The binder covers a patch on a response regulator from Nocardioides, made of one face of a helix and the loops beside it. Acidic side chains cluster at one end, and aromatic and aliphatic ones fill much of the rest.

Target sequence: MTRILVTDDDDDIREFVSFVLARAGHDVSTARDGAEAIAFLTAEHFDLLVVDQHMPHATGAEVLLALRQRDPRTKALLMSGDHDMQSDAEVAEVQPHFLRKPFNLTSLMAAVNALVGDDTVPSSVVPA

Starting design, a nanobody of 121 residues: QVQLVESGGGSVQAGGSLRLSCAASGYTPGILLMAWFRQAPGKGDERVAVIYPIIGTTNYADSVKGRFTISQDNAKNTVYLQMNSLKPEDTALYYCASRLFEDLTAGYRNWGQGTQVTVSS

Backbone model:
Amino acid sequence: MTRILVTDDDDDIREFVSFVLARAGHDVSTARDGAEAIAFLTAEHFDLLVVDQHMPHATGAEVLLALRQRDPRTKALLMSGDHDMQSDAEVAEVQPHFLRKPFNLTSLMAAVNALVGDDTVPSSVVPA
Amino acid sequence: QVQLVESGGGSVQAGGSLRLSCAASGYTPGILLMAWFRQAPGKGDERVAVIYPIIGTTNYADSVKGRFTISQDNAKNTVYLQMNSLKPEDTALYYCASRLFEDLTAGYRNWGQGTQVTVSS
């Protein structure tokens, strides 16, 4: 059983992603913003953080940067659109794995399984 | 683009039932959800029911929970709203809308024209 935190301020996307991952057998918690996500991350360990890049007050990359300084073992999947990929300085520093928007059930599960199915996250990541 | 057409509205006495339909036509890309909204006189829009077609999950506003049921018929590209135990406060223009995976940042993309439901005491 893999512990996953799903963070997105969009109620509909958060509900879809959390339901799909729970149905796949994962232990899923949800957060509506970065403050809730940090509260969860402070209280307990997660194997995977799935986080949206565009949220009010704090970006997904900002949450990931804070997490990396606390627990570099937690894997990260950043949900991001075309115009927000890799060129952002904060994103380049964290070097997360991406779930490209638009996504569907198949692409979501493929991205998650690549991270929690085995340790296939690249050991070296080229700086942006 | 997706075109949405509602039907099934009308007048009914309190305690009665109606079944609304929302037929989708045209190009239908990946749909995240289909929803029913209502706008009562002098009130803002309320999302009363939603279905996520791929996973089958549904959600309802507290005001209609237990009385309304959303369902789908994928063979007909149609979403239904079964409305039971209707009350005068359910009187509103009912309309359907969709959100698409390709357009997650845009909110609801396609809207129907609406169908009037009137519930008399």

Numbering runs sequentially along each chain, without an antibody scheme. All structures are computed, and calculation rather than experiment decides whether a mutation strengthens, weakens or maintains binding.

On the target, D10, D12 and E15 form the acidic cluster, while I13, F16, F19, V20, P102, F103 and L105 supply nonpolar surface, with R23, K101 and N104 nearby. Each mutant is compared with the working design, the best so far, which begins as the starting sequence.

## Mutant 1: L32I and T57S

Together, L32I and T57S are predicted to destabilize the complex greatly. In the working design, L32 of CDR1 rests against the target's F16, and T57 of CDR2 only grazes F19. The mutant has no reliable modelled pose, and the loss cannot be assigned to either mutation. Neither is kept.

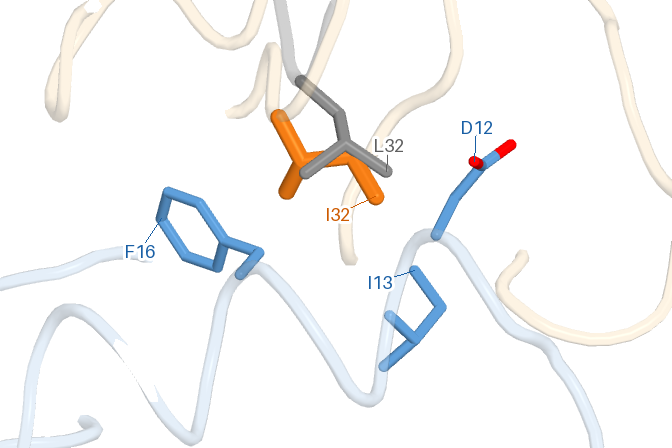
L32I near the target's D12, I13 and F16, with the old side chain in gray, the new one in orange and target residues in blue. Dashes in these pictures mark polar contacts in a single prediction; the discussion ignores those that don't recur across predictions.

## Mutant 2: R99G

Predicted affinity is far lower with R99G. This CDR3 arginine forms salt bridges with the target's D10 and D12, and without it the binder cannot be placed with confidence. Glycine removes the charge and loosens the backbone, and either could contribute. R99 stays.

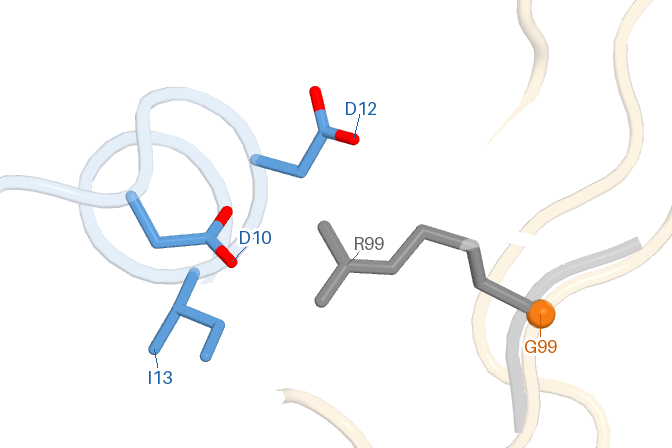
R99G laid onto the earlier design's pose, beside the target's D10, D12 and I13.

## Mutant 3: L104W

L104W leaves predicted affinity about the same. The CDR3 leucine lies against the target's I13, K101 and F103; tryptophan holds on to I13 and F103 but gives up K101. There seems to be room for a large ring but no reward for it, and leucine is retained.

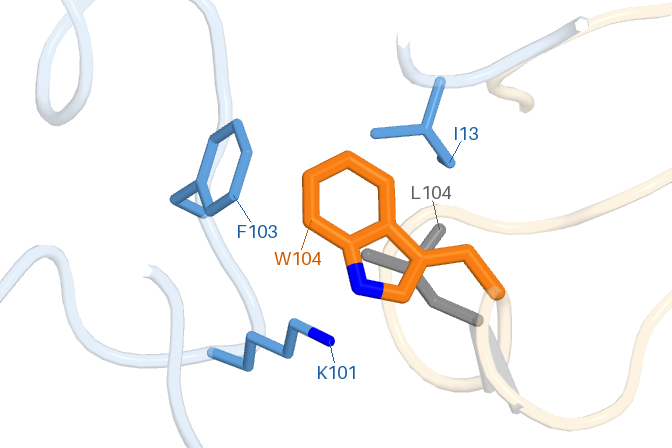
L104W with the target's I13, K101 and F103.

## Mutant 4: E102D

The CDR3 mutation E102D is predicted to destabilize the complex severely. The glutamate only brushes the target's P102, and aspartate has the same charge on a shorter side chain, yet no dependable pose emerges. The contacts do not explain this loss. E102 remains.

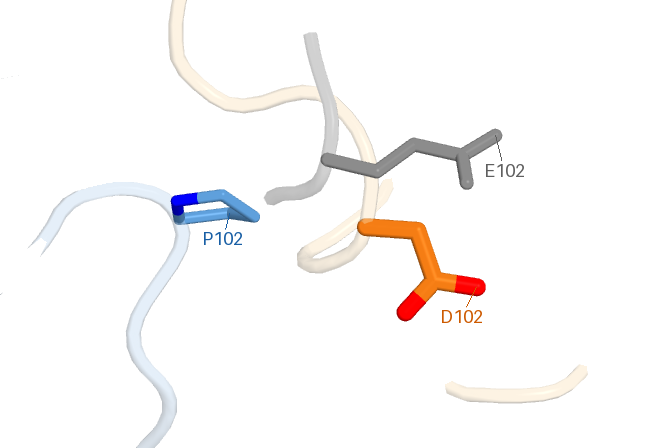
E102D next to the target's P102.

## Mutant 5: Y52I

With Y52I, predicted affinity falls sharply. This CDR2 tyrosine hydrogen-bonds to the target's E15 and packs against E15 and F16. Isoleucine is greasy but has neither a flat ring nor a hydroxyl, which may be why the mutant finds no convincing pose. The working design keeps Y52.

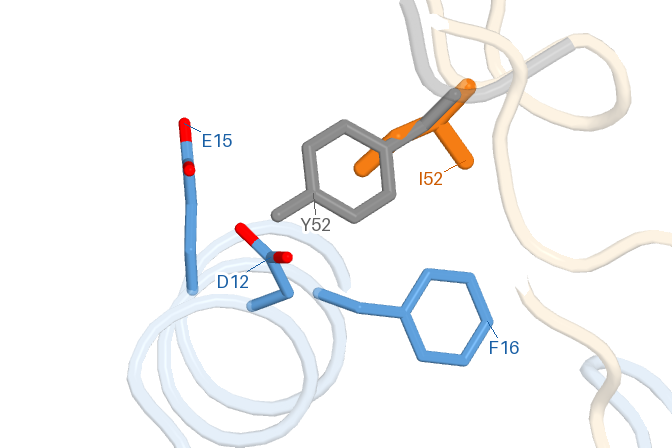
Y52I with the target's D12, E15 and F16.

## Mutant 6: R99Y

R99Y is predicted to be strongly destabilizing. Tyrosine has bulk and can donate a hydrogen bond, but cannot reproduce the salt bridges to the target's D10 and D12, and the pose again becomes uncertain. Taken with glycine, this suggests that filling the space is not enough. The mutation is dropped.

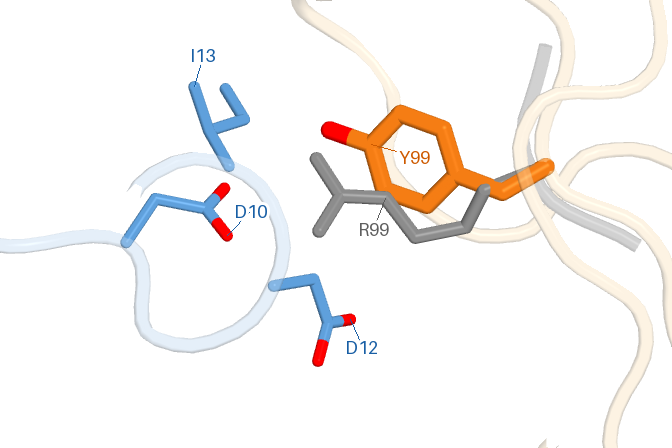
R99Y superimposed on the earlier design's pose, near the target's D10, D12 and I13.

## Mutant 7: I54T and T57G

The CDR2 pair I54T and T57G is predicted to stabilize the complex. I54 packs against the target's L105, whereas T54 just touches F16; G57 skims F19, as threonine does, and also R23.

Elsewhere, the framework residue R47 gains a salt bridge to the target's E15, Y52 adds packing on F19, and the binder's N59 settles against E15. Smaller side chains may let the loop sit better on the helix, though neither mutation can be credited separately. Both enter the working design.

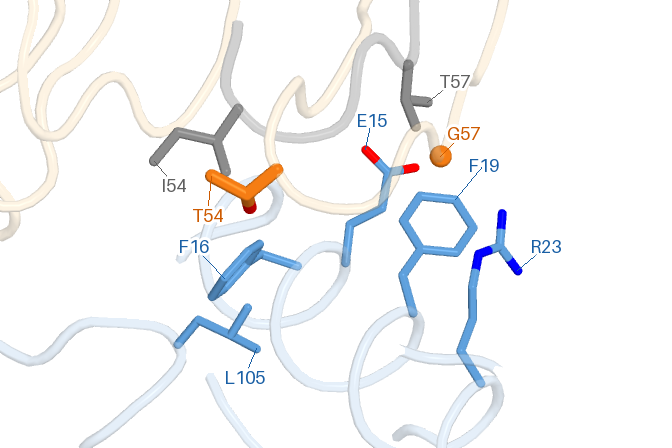
I54T and T57G with the target's E15, F16, F19, R23 and L105.

## Mutant 8: Y108G

Predicted affinity is higher with Y108G. The CDR3 tyrosine hydrogen-bonds to the target's D12, while glycine makes no lasting contact. The binder's R109 now forms a salt bridge with D12, as R47 lets go of that aspartate and N59 loses its packing on E15.

Removing the ring plausibly gives R109 access to D12, so a mutation can help through its neighbor. Y108G is carried forward.

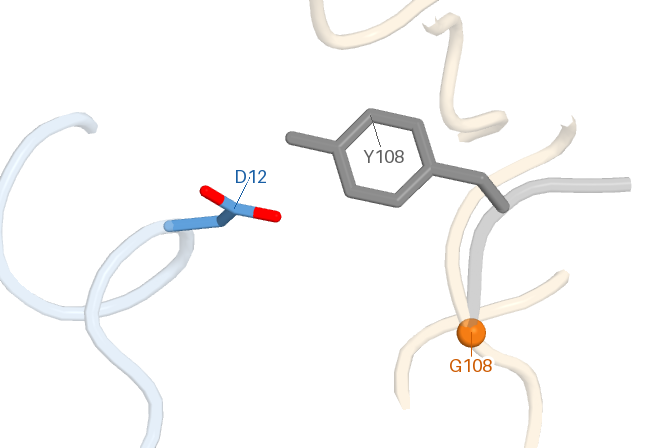
Y108G beside the target's D12.

## Mutant 9: N59K

N59K has little effect on predicted affinity. The CDR2 asparagine hydrogen-bonds to the target's E15; lysine makes a salt bridge there instead and packs on E15 and F19. The cost of desolvating and ordering a long, charged side chain may cancel the benefit. N59 is retained.

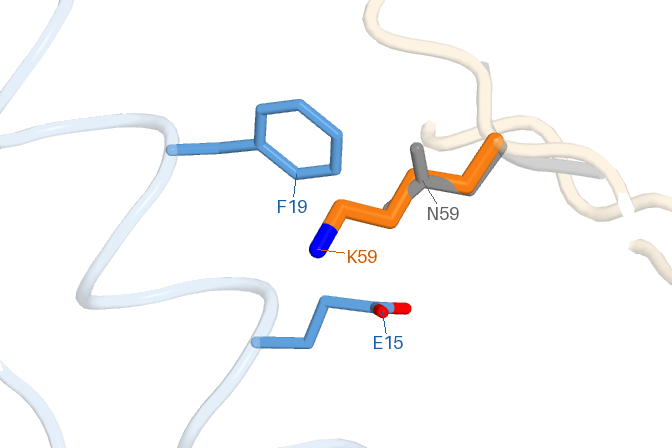
N59K with the target's E15 and F19.

## Mutant 10: G57Q

G57Q raises predicted affinity. Where glycine only skims the target's F19 and R23, glutamine packs against F19, while the binder's I55 loses its contact with that ring. Glutamine probably has the reach to cover F19 while leaving its amide in water. Q57 joins the working design.

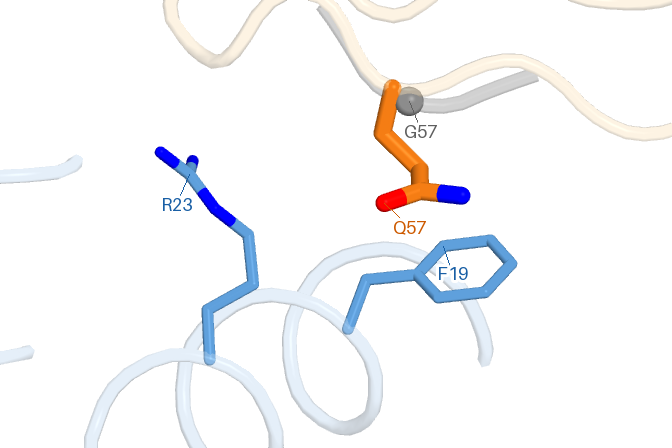
G57Q with the target's F19 and R23.

## Mutant 11: L32I

On its own, L32I is predicted to destabilize the complex. Both isomers pack on the target's F16, so the contacts do not account for the difference; branching nearer the backbone may simply fit less well. The loss is milder than in mutant 1, but the background differs, so the role of T57S remains open. L32 stays.

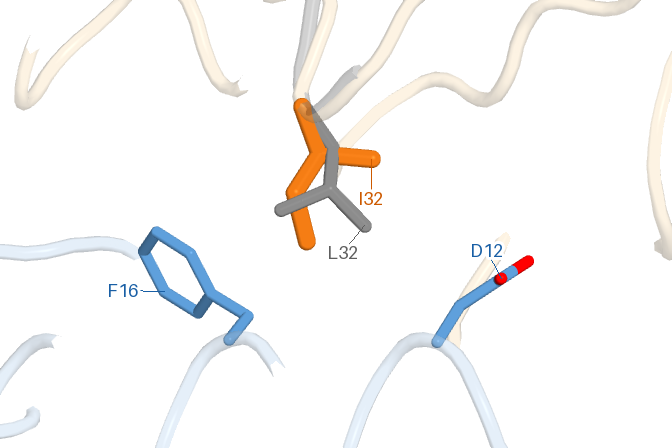
L32I near the target's D12 and F16.

## Mutant 12: Y52K and F101W

Combining Y52K with F101W gives a much lower predicted affinity. Y52 hydrogen-bonds to the target's E15 and lies against E15, F16 and F19, while F101 of CDR3 packs on the target's F16 and N104. The mutant yields no trustworthy pose. Losing the tyrosine could be enough, given Y52I, but tryptophan's share is unknown. Both mutations are discarded.

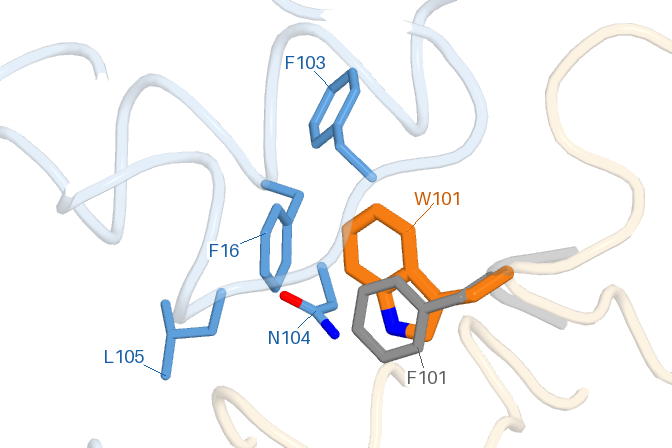
F101W with the target's F16, F103, N104 and L105.

## Mutant 13: I55W

A large drop in predicted affinity follows I55W. In the working design, this CDR2 isoleucine nestles among the target's F16, V20, R23 and L105, and its backbone hydrogen-bonds to R23. Tryptophan packs only on F16 and F19, and the binder's Y52 and N59 lose their packing on F19. The ring is probably too large for the niche and displaces the loop. I55 is kept.

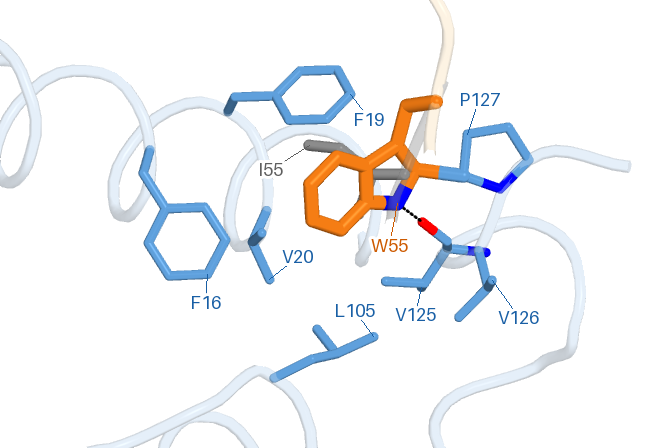
I55W with the target's F16, F19, V20, L105 and residues V125 to P127.

## Mutant 14: L104I

L104I is predicted to leave stability essentially unchanged. Leucine here contacts the target's I13, P102 and F103, and isoleucine trades P102 for K101. As with tryptophan, I13 and F103 stay covered, suggesting that the exact shape matters little. The working design keeps leucine.

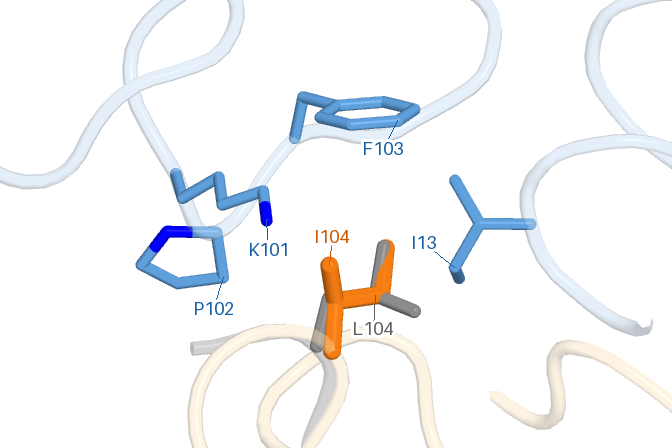
L104I with the target's I13, K101, P102 and F103.

## Mutant 15: F101E and R109K

Predicted affinity is lower with F101E and R109K together. The binder's E101 keeps contact with the target's N104 but loses the packing that phenylalanine makes on F16. K109 preserves the arginine's salt bridge to the target's D12. The lost aromatic contact is the likelier cause, though the pair does not isolate it. Neither mutation is adopted.

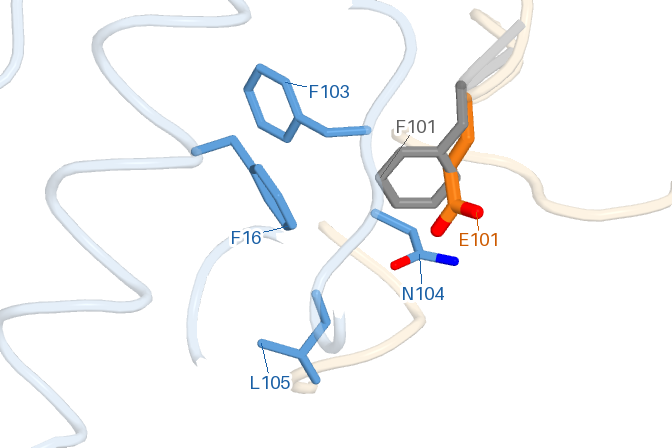
F101E near the target's F16, F103, N104 and L105.

## Mutant 16: L33F

L33F is predicted to weaken the complex. Leucine and phenylalanine at this CDR1 position both pack against the target's D12, so the contacts offer no clear reason. A larger ring might crowd the arginines that pair with this aspartate. L33 remains.

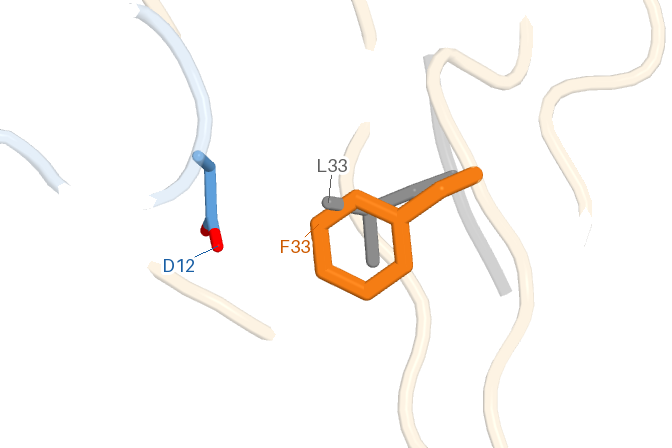
L33F beside the target's D12.

## Mutant 17: R99N

With R99N, the complex is predicted to be far less stable. The arginine pairs with the target's D10 and D12 and also packs on D12; the shorter, neutral asparagine leaves no well-defined pose. Glycine, tyrosine and asparagine all lack a long, positively charged side chain, which is the probable common cause. R99 is kept.

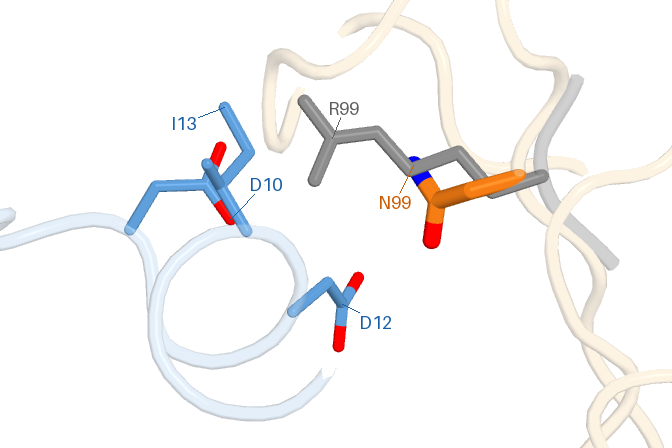
R99N overlaid on the earlier design's pose, with the target's D10, D12 and I13.

## The final design

The best design overall is mutant 10, which differs from the start by I54T, T57Q and Y108G. Its predicted affinity is far higher than that of the starting design, and its interface is modelled with confidence.

Final sequence: QVQLVESGGGSVQAGGSLRLSCAASGYTPGILLMAWFRQAPGKGDERVAVIYPTIGQTNYADSVKGRFTISQDNAKNTVYLQMNSLKPEDTALYYCASRLFEDLTAGGRNWGQGTQVTVSS

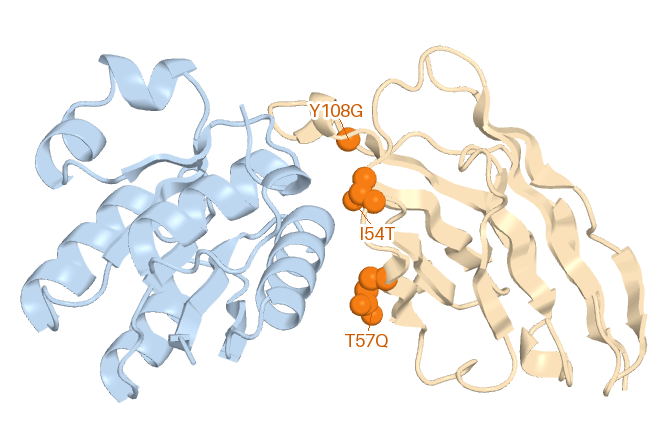
The whole final complex, with the target in pale blue, the binder in pale orange and the side chains that differ from the start as orange spheres.

## What this target wants from a binder

At the acidic cluster, the predictions favor long, positive side chains, above all the binder's R99 against D10 and D12. R109 also pairs with D12, and R47 with E15. Glycine is preferred to tyrosine at binder position 108, apparently because it makes room, while a further charge at 59 brings no predicted gain.

Along the target's helix, they favor closely fitted packing. The binder's L32, Y52, I55 and F101 surround F16, with Y52 also hydrogen-bonding to E15 and I55 reaching V20, R23 and L105. Glutamine at binder position 57 suits F19. The target's I13 and F103 are less demanding, accepting leucine, isoleucine or tryptophan at binder position 104.

The predictions argue against neutral replacements for the binder's R99, loss of the tyrosine at 52, bulky rings at 33 or 55 and, less certainly, an acid at 101. Even the conservative L32I and E102D lower predicted affinity, so chemical similarity alone is a poor guide on this surface.